Researcher: The target is a DUF2267 domain-containing protein from Hyphomicrobiales: MAGTSISTLTHSAQQAQEWVNELALDLSWSHPRAYRLLRCVLHQIRDWLPQEEMADLSAQLPTLIRGVYFEGWDPLVPPVWERLRVVSE

The starting binder is a nanobody, numbered sequentially rather than by an antibody scheme: QVKLEESGGGLVQAGGSLRLSCAASERILRASNVAWFRQAPGAEREFVAVIFLIGGITYYADSVKGRFTISRDNAKVTVYLQMNNLKREDTAVYFCAVQEFLVDGDSFEPTIYWGQGTQVTVSS

Folding the sequences together gives this model.
Amino acid sequence: MAGTSISTLTHSAQQAQEWVNELALDLSWSHPRAYRLLRCVLHQIRDWLPQEEMADLSAQLPTLIRGVYFEGWDPLVPPVWERLRVVSE
Amino acid sequence: QVKLEESGGGLVQAGGSLRLSCAASERILRASNVAWFRQAPGAEREFVAVIFLIGGITYYADSVKGRFTISRDNAKVTVYLQMNNLKREDTAVYFCAVQEFLVDGDSFEPTIYWGQGTQVTVSS
Repeated sequence: MAGTSISTLTHSAQQAQEWVNELALDLSWSHPRAYRLLRCVLHQIRDWLPQEEMADLSAQLPTLIRGVYFEGWDPLVPPVWERLRVVSE
Repeated sequence: QVKLEESGGGLVQAGGSLRLSCAASERILRASNVAWFRQAPGAEREFVAVIFLIGGITYYADSVKGRFTISRDNAKVTVYLQMNNLKREDTAVYFCAVQEFLVDGDSFEPTIYWGQGTQVTVSS
């Protein structure tokens, strides 16, 4: 068989790696740790935004990052900002 | 412990501008989402704006969209809320809220810190 690299898939992996590399450099962390933070932050962004804005943002993400962004998403959970406004210490 | 210092509040005429600052004494903001909330007398605390850790992504409440801008300095130690075209309805105590993802070990359960608040009063 000829080469199996599909340029769209390869590019998506490159972009995801670049995001992790940049975060790891900024924090002086290992790449696996930076990846775990990226995942948590993406989930917080996803859950913070109203559905329309959340979907619009997702379209701007690299493909693999978009997959991580939607992992475990529950559209029935209220946005984070609604849950935070009632807490005052 | 983490202390958040809000500043920049005050009295301003309608149509005017103010810039609020939220600073931490530690490097917490580099691994944090930062939001502003406000609370008018007799009302519940309401969301104003948030700047996320990644990509400088921001989101605003509809009531302030187009008038307020949240930003983070290059050193990631101060978050600003630029408030333009202020209205009487913007009168409130403004609170900085920091969702820190930094933890001992590998768990990234966010911890939320609140500032003491800074008063913004808009006169007509």

Where does it sit?

Modeller: On a mostly helical surface, where the target's hydrophobic L37, V41, I45 and W48 mix with polar Q44 and charged R33, R36 and E53. All structures and binding outcomes here are computed, not measured. Each variant is compared with the template, the best design so far.

Researcher: Binder V103 in CDR3 makes a backbone hydrogen bond to target R33. Would skipping V to E at position 103 mean missing a better binder?

Modeller: Yes, predicted binding improves, and this becomes the template. The glutamate forms salt bridges with target R33 and R36, so complementary charge probably explains the gain.

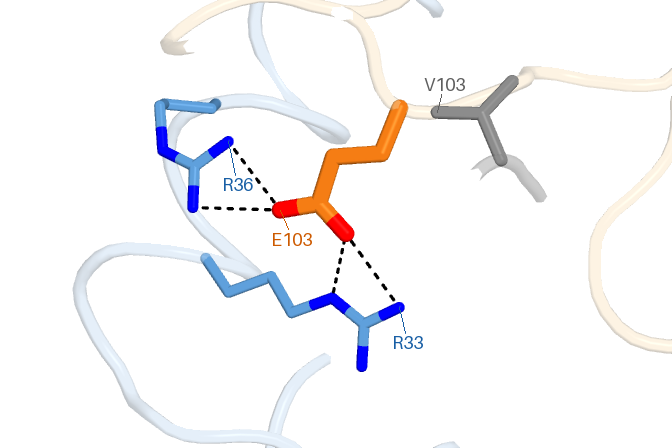
V to E at position 103 beside target R33 and R36, with the old side chain gray, the new orange and target residues blue. Throughout, dashed lines are the polar contacts of just the one model drawn; the text follows the consensus of the predictions, so the two can differ.

Researcher: Binder N33 grazes target V41 and Q44, while F52 rests on I45 and W48. Summarise N to Q at position 33 with F to R at 52.

Modeller: Greatly reduced predicted binding. Both new residues meet target I45, but position 52 leaves W48 and the binder shifts. Arginine may suit this hydrophobic patch poorly, though neither substitution is isolated.

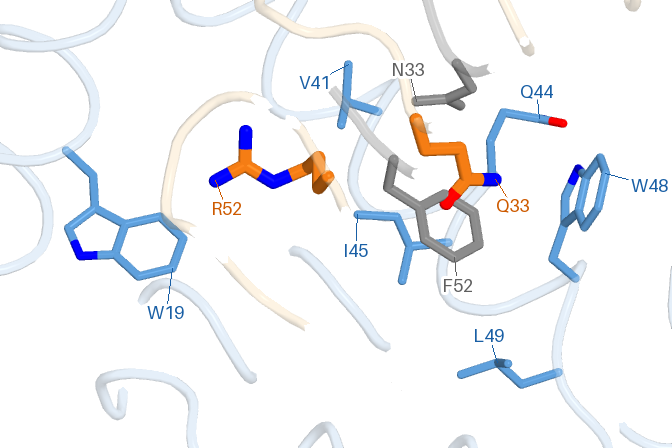
The substitutions at 33 and 52, with target Q44, I45 and W48.

Researcher: Take S to G at position 32, N to A at 33 and Y to T at 59. The serine has no stable contact, the asparagine grazes target V41 and Q44, and the tyrosine meets L49, P50 and E53. Would this bind less well?

Modeller: No, it is predicted to bind far better, and all three carry forward. Glycine brushes target Q44, alanine nestles against Q44 and W48, and threonine hydrogen-bonds to E53. Smaller CDR1 residues may let the helix sit closer, but the credit belongs to the set.

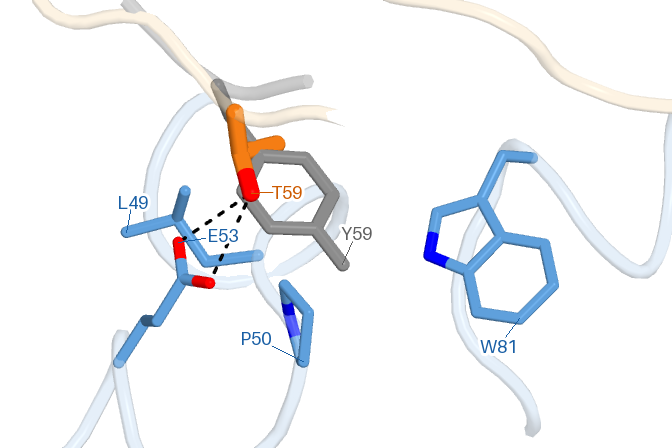
Y to T at position 59, with target L49, P50 and E53.

Researcher: What happens to affinity with T to Y at position 59, removing that hydrogen-bonding threonine?

Modeller: Predicted affinity holds steady, so the template stays. Tyrosine lies against target L49, P50, E53 and W81. This suggests the previous gain comes mainly from the CDR1 pair.

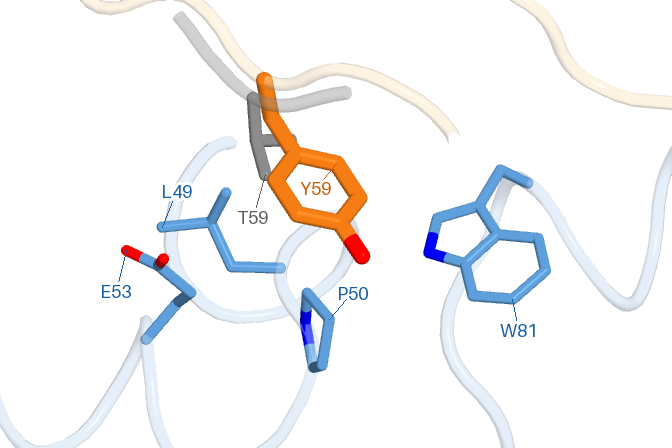
T to Y at position 59, with target E53 and W81.

Researcher: Binder F52 now touches target Q44, I45 and W48. Does F to T at position 52 undermine the template?

Modeller: Yes, severely in the prediction. Threonine keeps only target I45, the binder shifts, and its framework F47 loses target W48. The ring probably holds the binder's orientation.

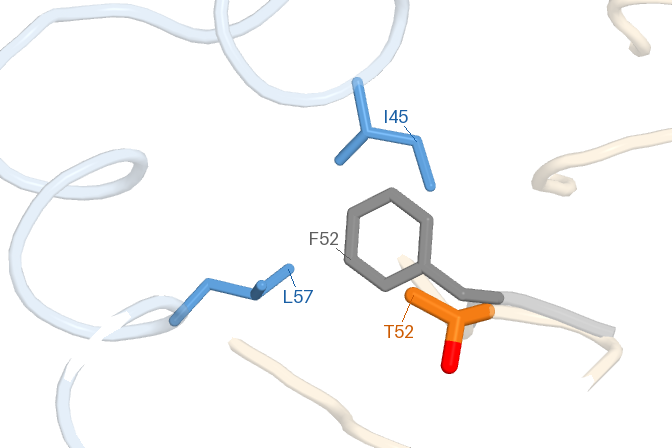
F to T at position 52 near target I45 and L57, with the old binder overlaid on the new pose.

Researcher: Binder R30 touches target L27, and F101 covers L37, C40, V41 and Q44. What is the effect of R to I at position 30 with F to L at 101?

Modeller: Positive for predicted binding, giving a new template. Isoleucine only skims target L27 and W29, while leucine keeps the phenylalanine's partners. Leucine may fit more comfortably, but the contacts don't explain the gain.

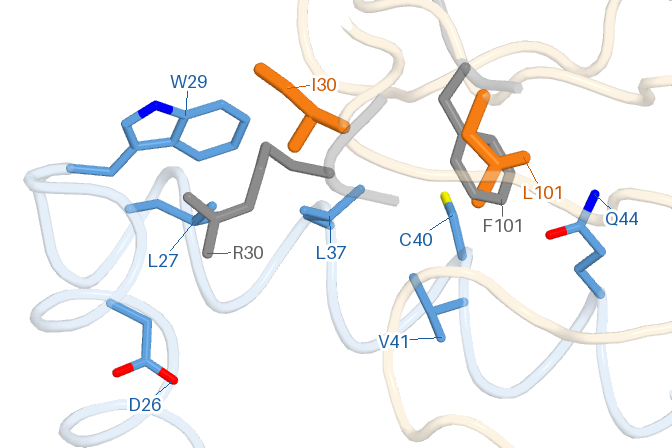
The substitutions at 30 and 101, with target L27, L37 and C40.

Researcher: Binder F108 contacts target W29, R36, L37 and C40. Would I miss an improvement by dropping F to Y at position 108, paired with F to T at 52 beside target W48?

Modeller: No, predicted binding declines sharply. Tyrosine loses target R36, threonine hardly reaches I45, and the binder moves. Threonine at 52 is damaging alone, so the tyrosine cannot be judged.

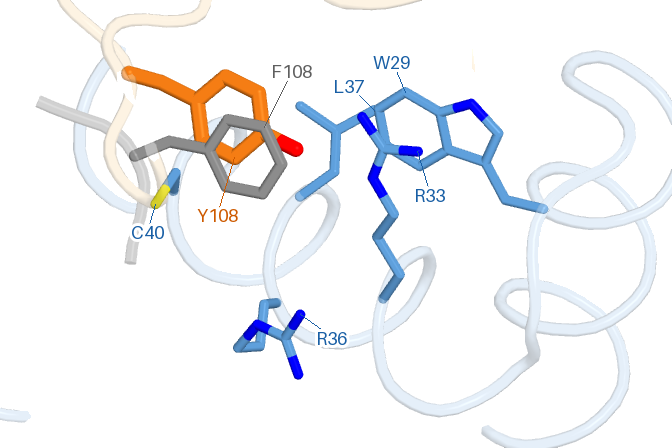
F to Y at position 108, with target W29, R36 and C40.

Researcher: Binder L101 and F108 share target L37 and C40, and I112 meets L84. Sum up L to G at position 101, F to W at 108 and I to T at 112.

Modeller: Much weaker modelled binding. Glycine scarcely reaches the target, tryptophan retains only C40, and threonine keeps L84. Lost hydrophobic cover around target L37 is a likely cause.

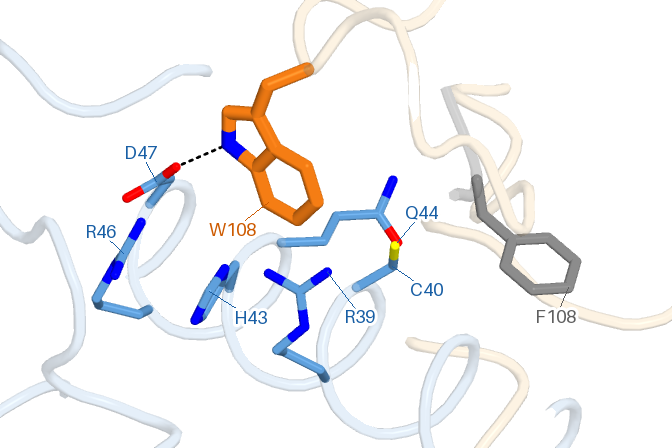
F to W at position 108 near target C40 and H43, with the old binder overlaid on the new pose.

Researcher: Binder G32 brushes target Q44. Would G to Y at position 32 bind less well, with I to T at 112 beside target L84?

Modeller: Yes, far less well by prediction. Tyrosine hydrogen-bonds to target Q44 and threonine loosens on L84, while binder A33 loses target W48. The added bulk may disturb neighbouring packing.

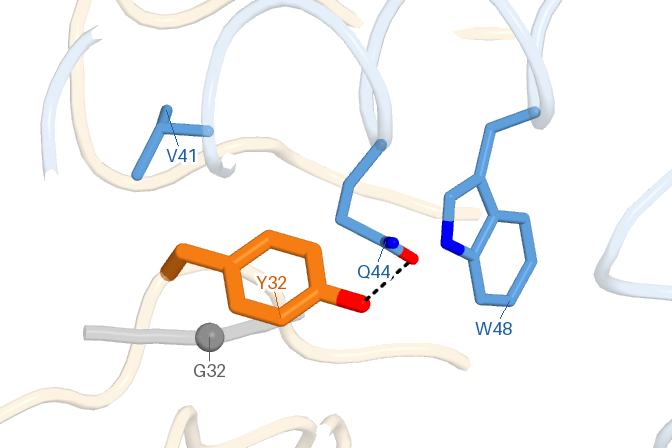
G to Y at position 32, with target V41, Q44 and W48.

Researcher: Binder I54 touches target L23 and V41, Q99 hydrogen-bonds to Q44 and W48, and D106 has a backbone hydrogen bond to R36. Where does affinity go with I to L at position 54, Q to L at 99 and D to Q at 106?

Modeller: Computed affinity falls steeply, and the pose changes. Position 54 meets target W19, L38 and V41, and 106 keeps its bond. Leucine at 99 loses the glutamine's hydrogen bonds, plausibly a major cost.

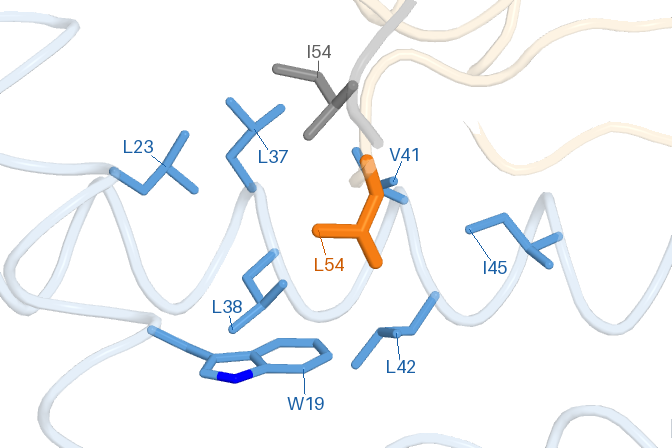
I to L at position 54, with target W19, L38 and V41.

Researcher: Binder I57 contacts target I45 and L57, T59 bonds to E53, and E103 pairs with R33 and R36. Do I to L at position 57, T to Y at 59 and E to P at 103 undermine binding?

Modeller: No, the variant is predicted to keep pace, and the template stays. Leucine and proline make only glancing contacts, while tyrosine covers target L49, P50 and E53. The contacts don't explain why losing the salt bridges is tolerated.

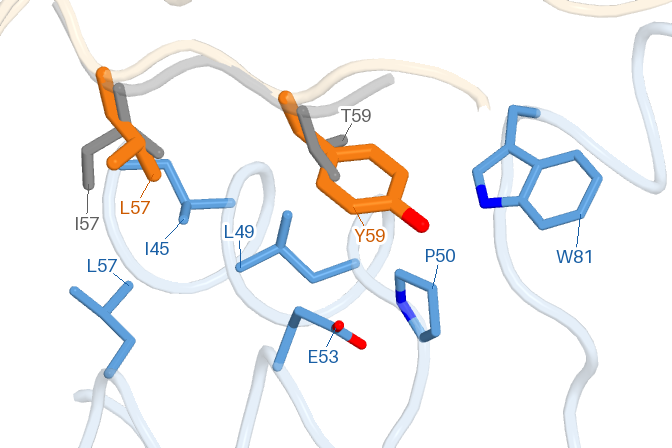
The substitutions at 57 and 59, with target I45, L49 and E53.

Researcher: What is the effect of I to F at position 54, L to E at 101 and I to L at 112? The old residues touch target L23 and V41, the helix around C40, and L84, respectively.

Modeller: Strongly negative in the model. Positions 54 and 112 keep their partners, but glutamate retains only target C40. Charge is probably costly on that largely nonpolar surface.

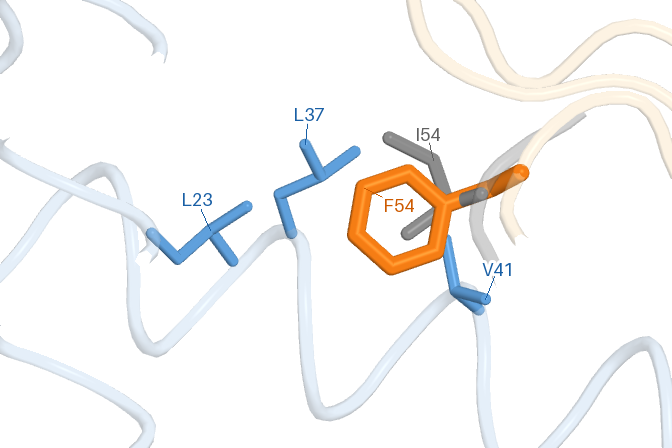
I to F at position 54, with target L23 and V41.

Researcher: Binder V50 and F52 share target W48, and E103 pairs with both arginines. Would I lose a better binder by dropping V to F at position 50, F to L at 52 and E to D at 103?

Modeller: No, expect far weaker binding. The pose shifts, with the new ring on target W48 and binder positions 33, 47 and 52 off it. Aspartate bridges only to target R33. Moving the ring apparently disrupts the core.

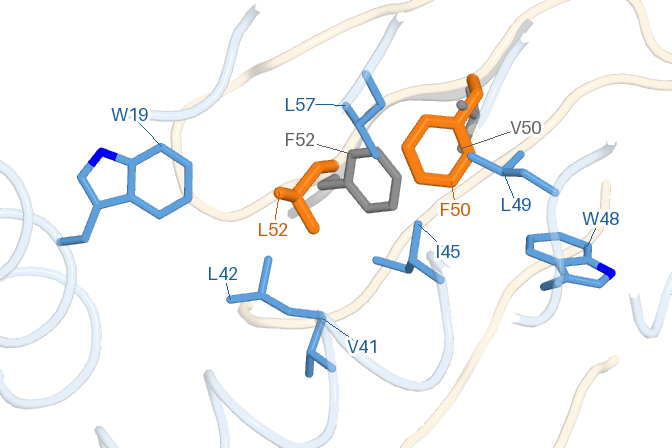
The substitutions at 50 and 52 near target I45 and W48, with the old binder overlaid on the new pose.

Researcher: Binder G32 and S107 lightly touch target Q44 and C40, respectively. Summarise G to Y at position 32 with S to D at 107.

Modeller: Greatly reduced predicted binding. Aspartate finds no stable partner. Tyrosine again bonds to target Q44 while binder A33 loses target W48, which points to crowding.

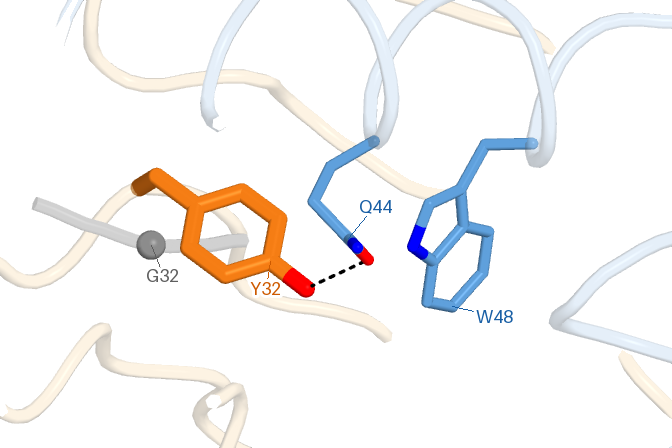
G to Y at position 32, with target Q44 and W48.

Researcher: Binder A35 touches target W48, and Q99 bonds to Q44 and W48. Would A to V at position 35 with Q to I at 99 bind less well?

Modeller: Yes, much less well in the model. The binder shifts, valine has no lasting contact, and isoleucine meets target W48 without the hydrogen bonds. Added hydrophobicity seems a poor replacement for them.

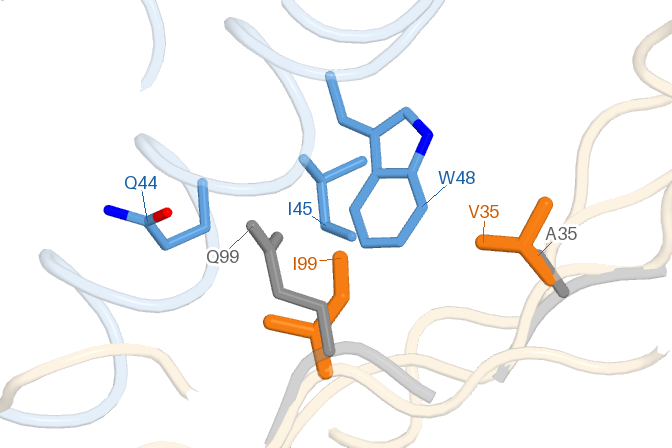
The substitutions at 35 and 99 near target Q44 and W48, with the old binder overlaid on the new pose.

Researcher: Binder L101 spans target L37, C40, V41 and Q44. What happens to affinity with L to R at position 101?

Modeller: Predicted affinity plunges. Arginine keeps only target L37, and the binder moves. Together with the glutamate variant, this suggests neither charge suits the site.

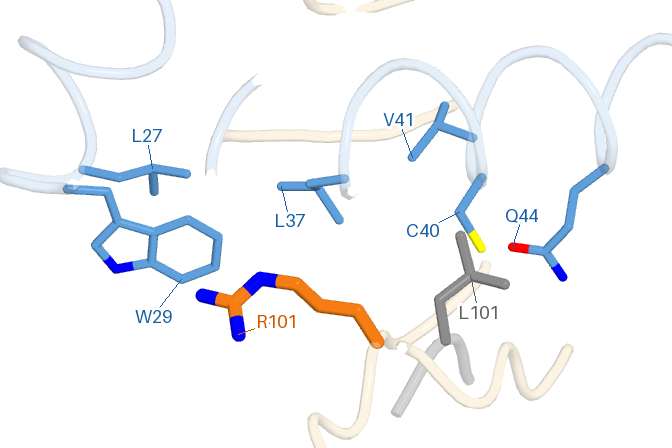
L to R at position 101, with target L37, C40 and V41.

Researcher: Do I to L at position 57, E to P at 103 and I to T at 112 undermine the template? The old residues meet target I45 and L57, the arginines, and L84, respectively.

Modeller: No, computed binding is about level, and the template stays. Leucine moves to target L49, proline skims R33, and threonine keeps L84. These positions appear forgiving.

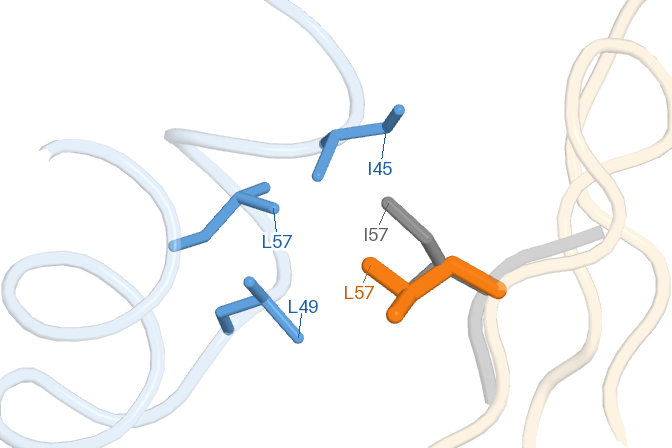
I to L at position 57, with target I45, L49 and L57.

Researcher: And the effect of L to Y at position 101, replacing the leucine on target L37, C40, V41 and Q44?

Modeller: Negative by prediction, though less so than arginine. Tyrosine keeps those partners, but binder A33 loses target W48 and binder Q99 loses its backbone hydrogen bond to Q44. The larger side chain may strain the surrounding fit.

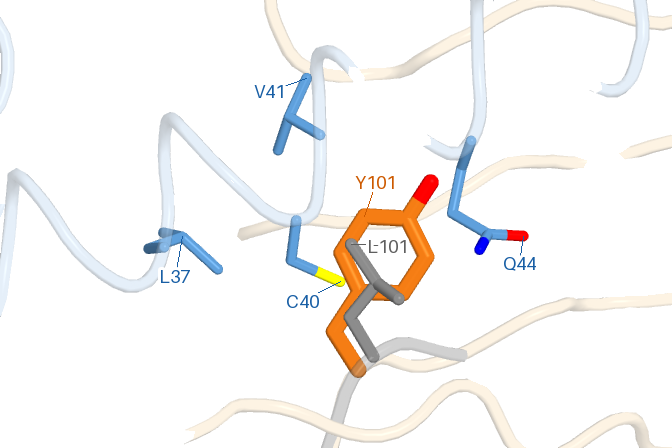
L to Y at position 101, with target L37, C40 and Q44.

Researcher: Binder G32 brushes target Q44, while T59 and D106 bond to E53 and R36. Would I miss anything by dropping G to Y at position 32, T to Y at 59 and D to G at 106?

Modeller: No, predicted binding is far worse. Position 106 keeps its backbone bond, and tyrosine at 59, neutral earlier, still meets target E53. Tyrosine at 32 takes up target Q44 while binder F52 loses it, making 32 the likeliest cause.

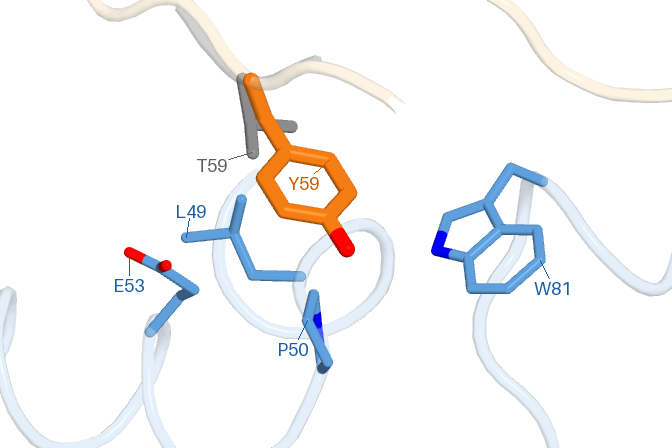
T to Y at position 59, with target L49, P50 and E53.

Researcher: Which design comes out best?

Modeller: The one carrying I30, G32, A33, T59, L101 and E103, predicted to bind far better than the start: QVKLEESGGGLVQAGGSLRLSCAASERILIAGAVAWFRQAPGAEREFVAVIFLIGGITTYADSVKGRFTISRDNAKVTVYLQMNNLKREDTAVYFCAVQELLEDGDSFEPTIYWGQGTQVTVSS

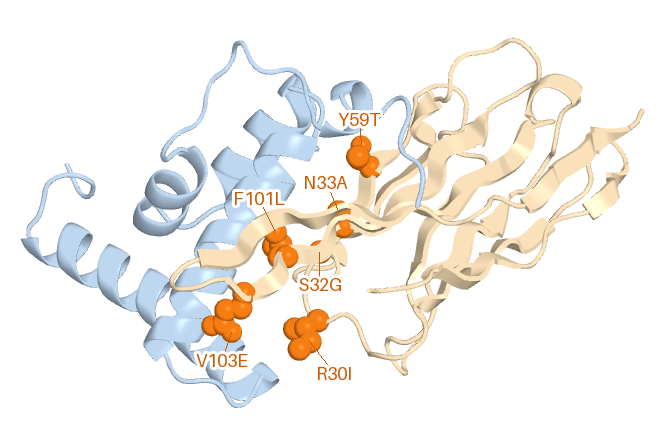
The final complex, with the target pale blue, the binder pale orange and side chains that differ from the start as orange spheres.

Researcher: What does this target want from a binder?

Modeller: The predictions favor a close fit around target Q44, I45 and W48. On the binder, that means phenylalanine at 52, small residues at 32 and 33, and probably a hydrogen-bonding glutamine at 99, with A35, F37, F47 and V50 surrounding the target's tryptophan. Against target L37 and C40, they favor leucine at 101, alongside binder F108.

Glutamate at 103 suits the target's arginines but appears replaceable, and binder positions 57, 59 and 112 tolerate some change. The predictions argue against losing the ring at 52, putting charge or tyrosine at 101, and adding bulk at 32, even when it brings a new hydrogen bond.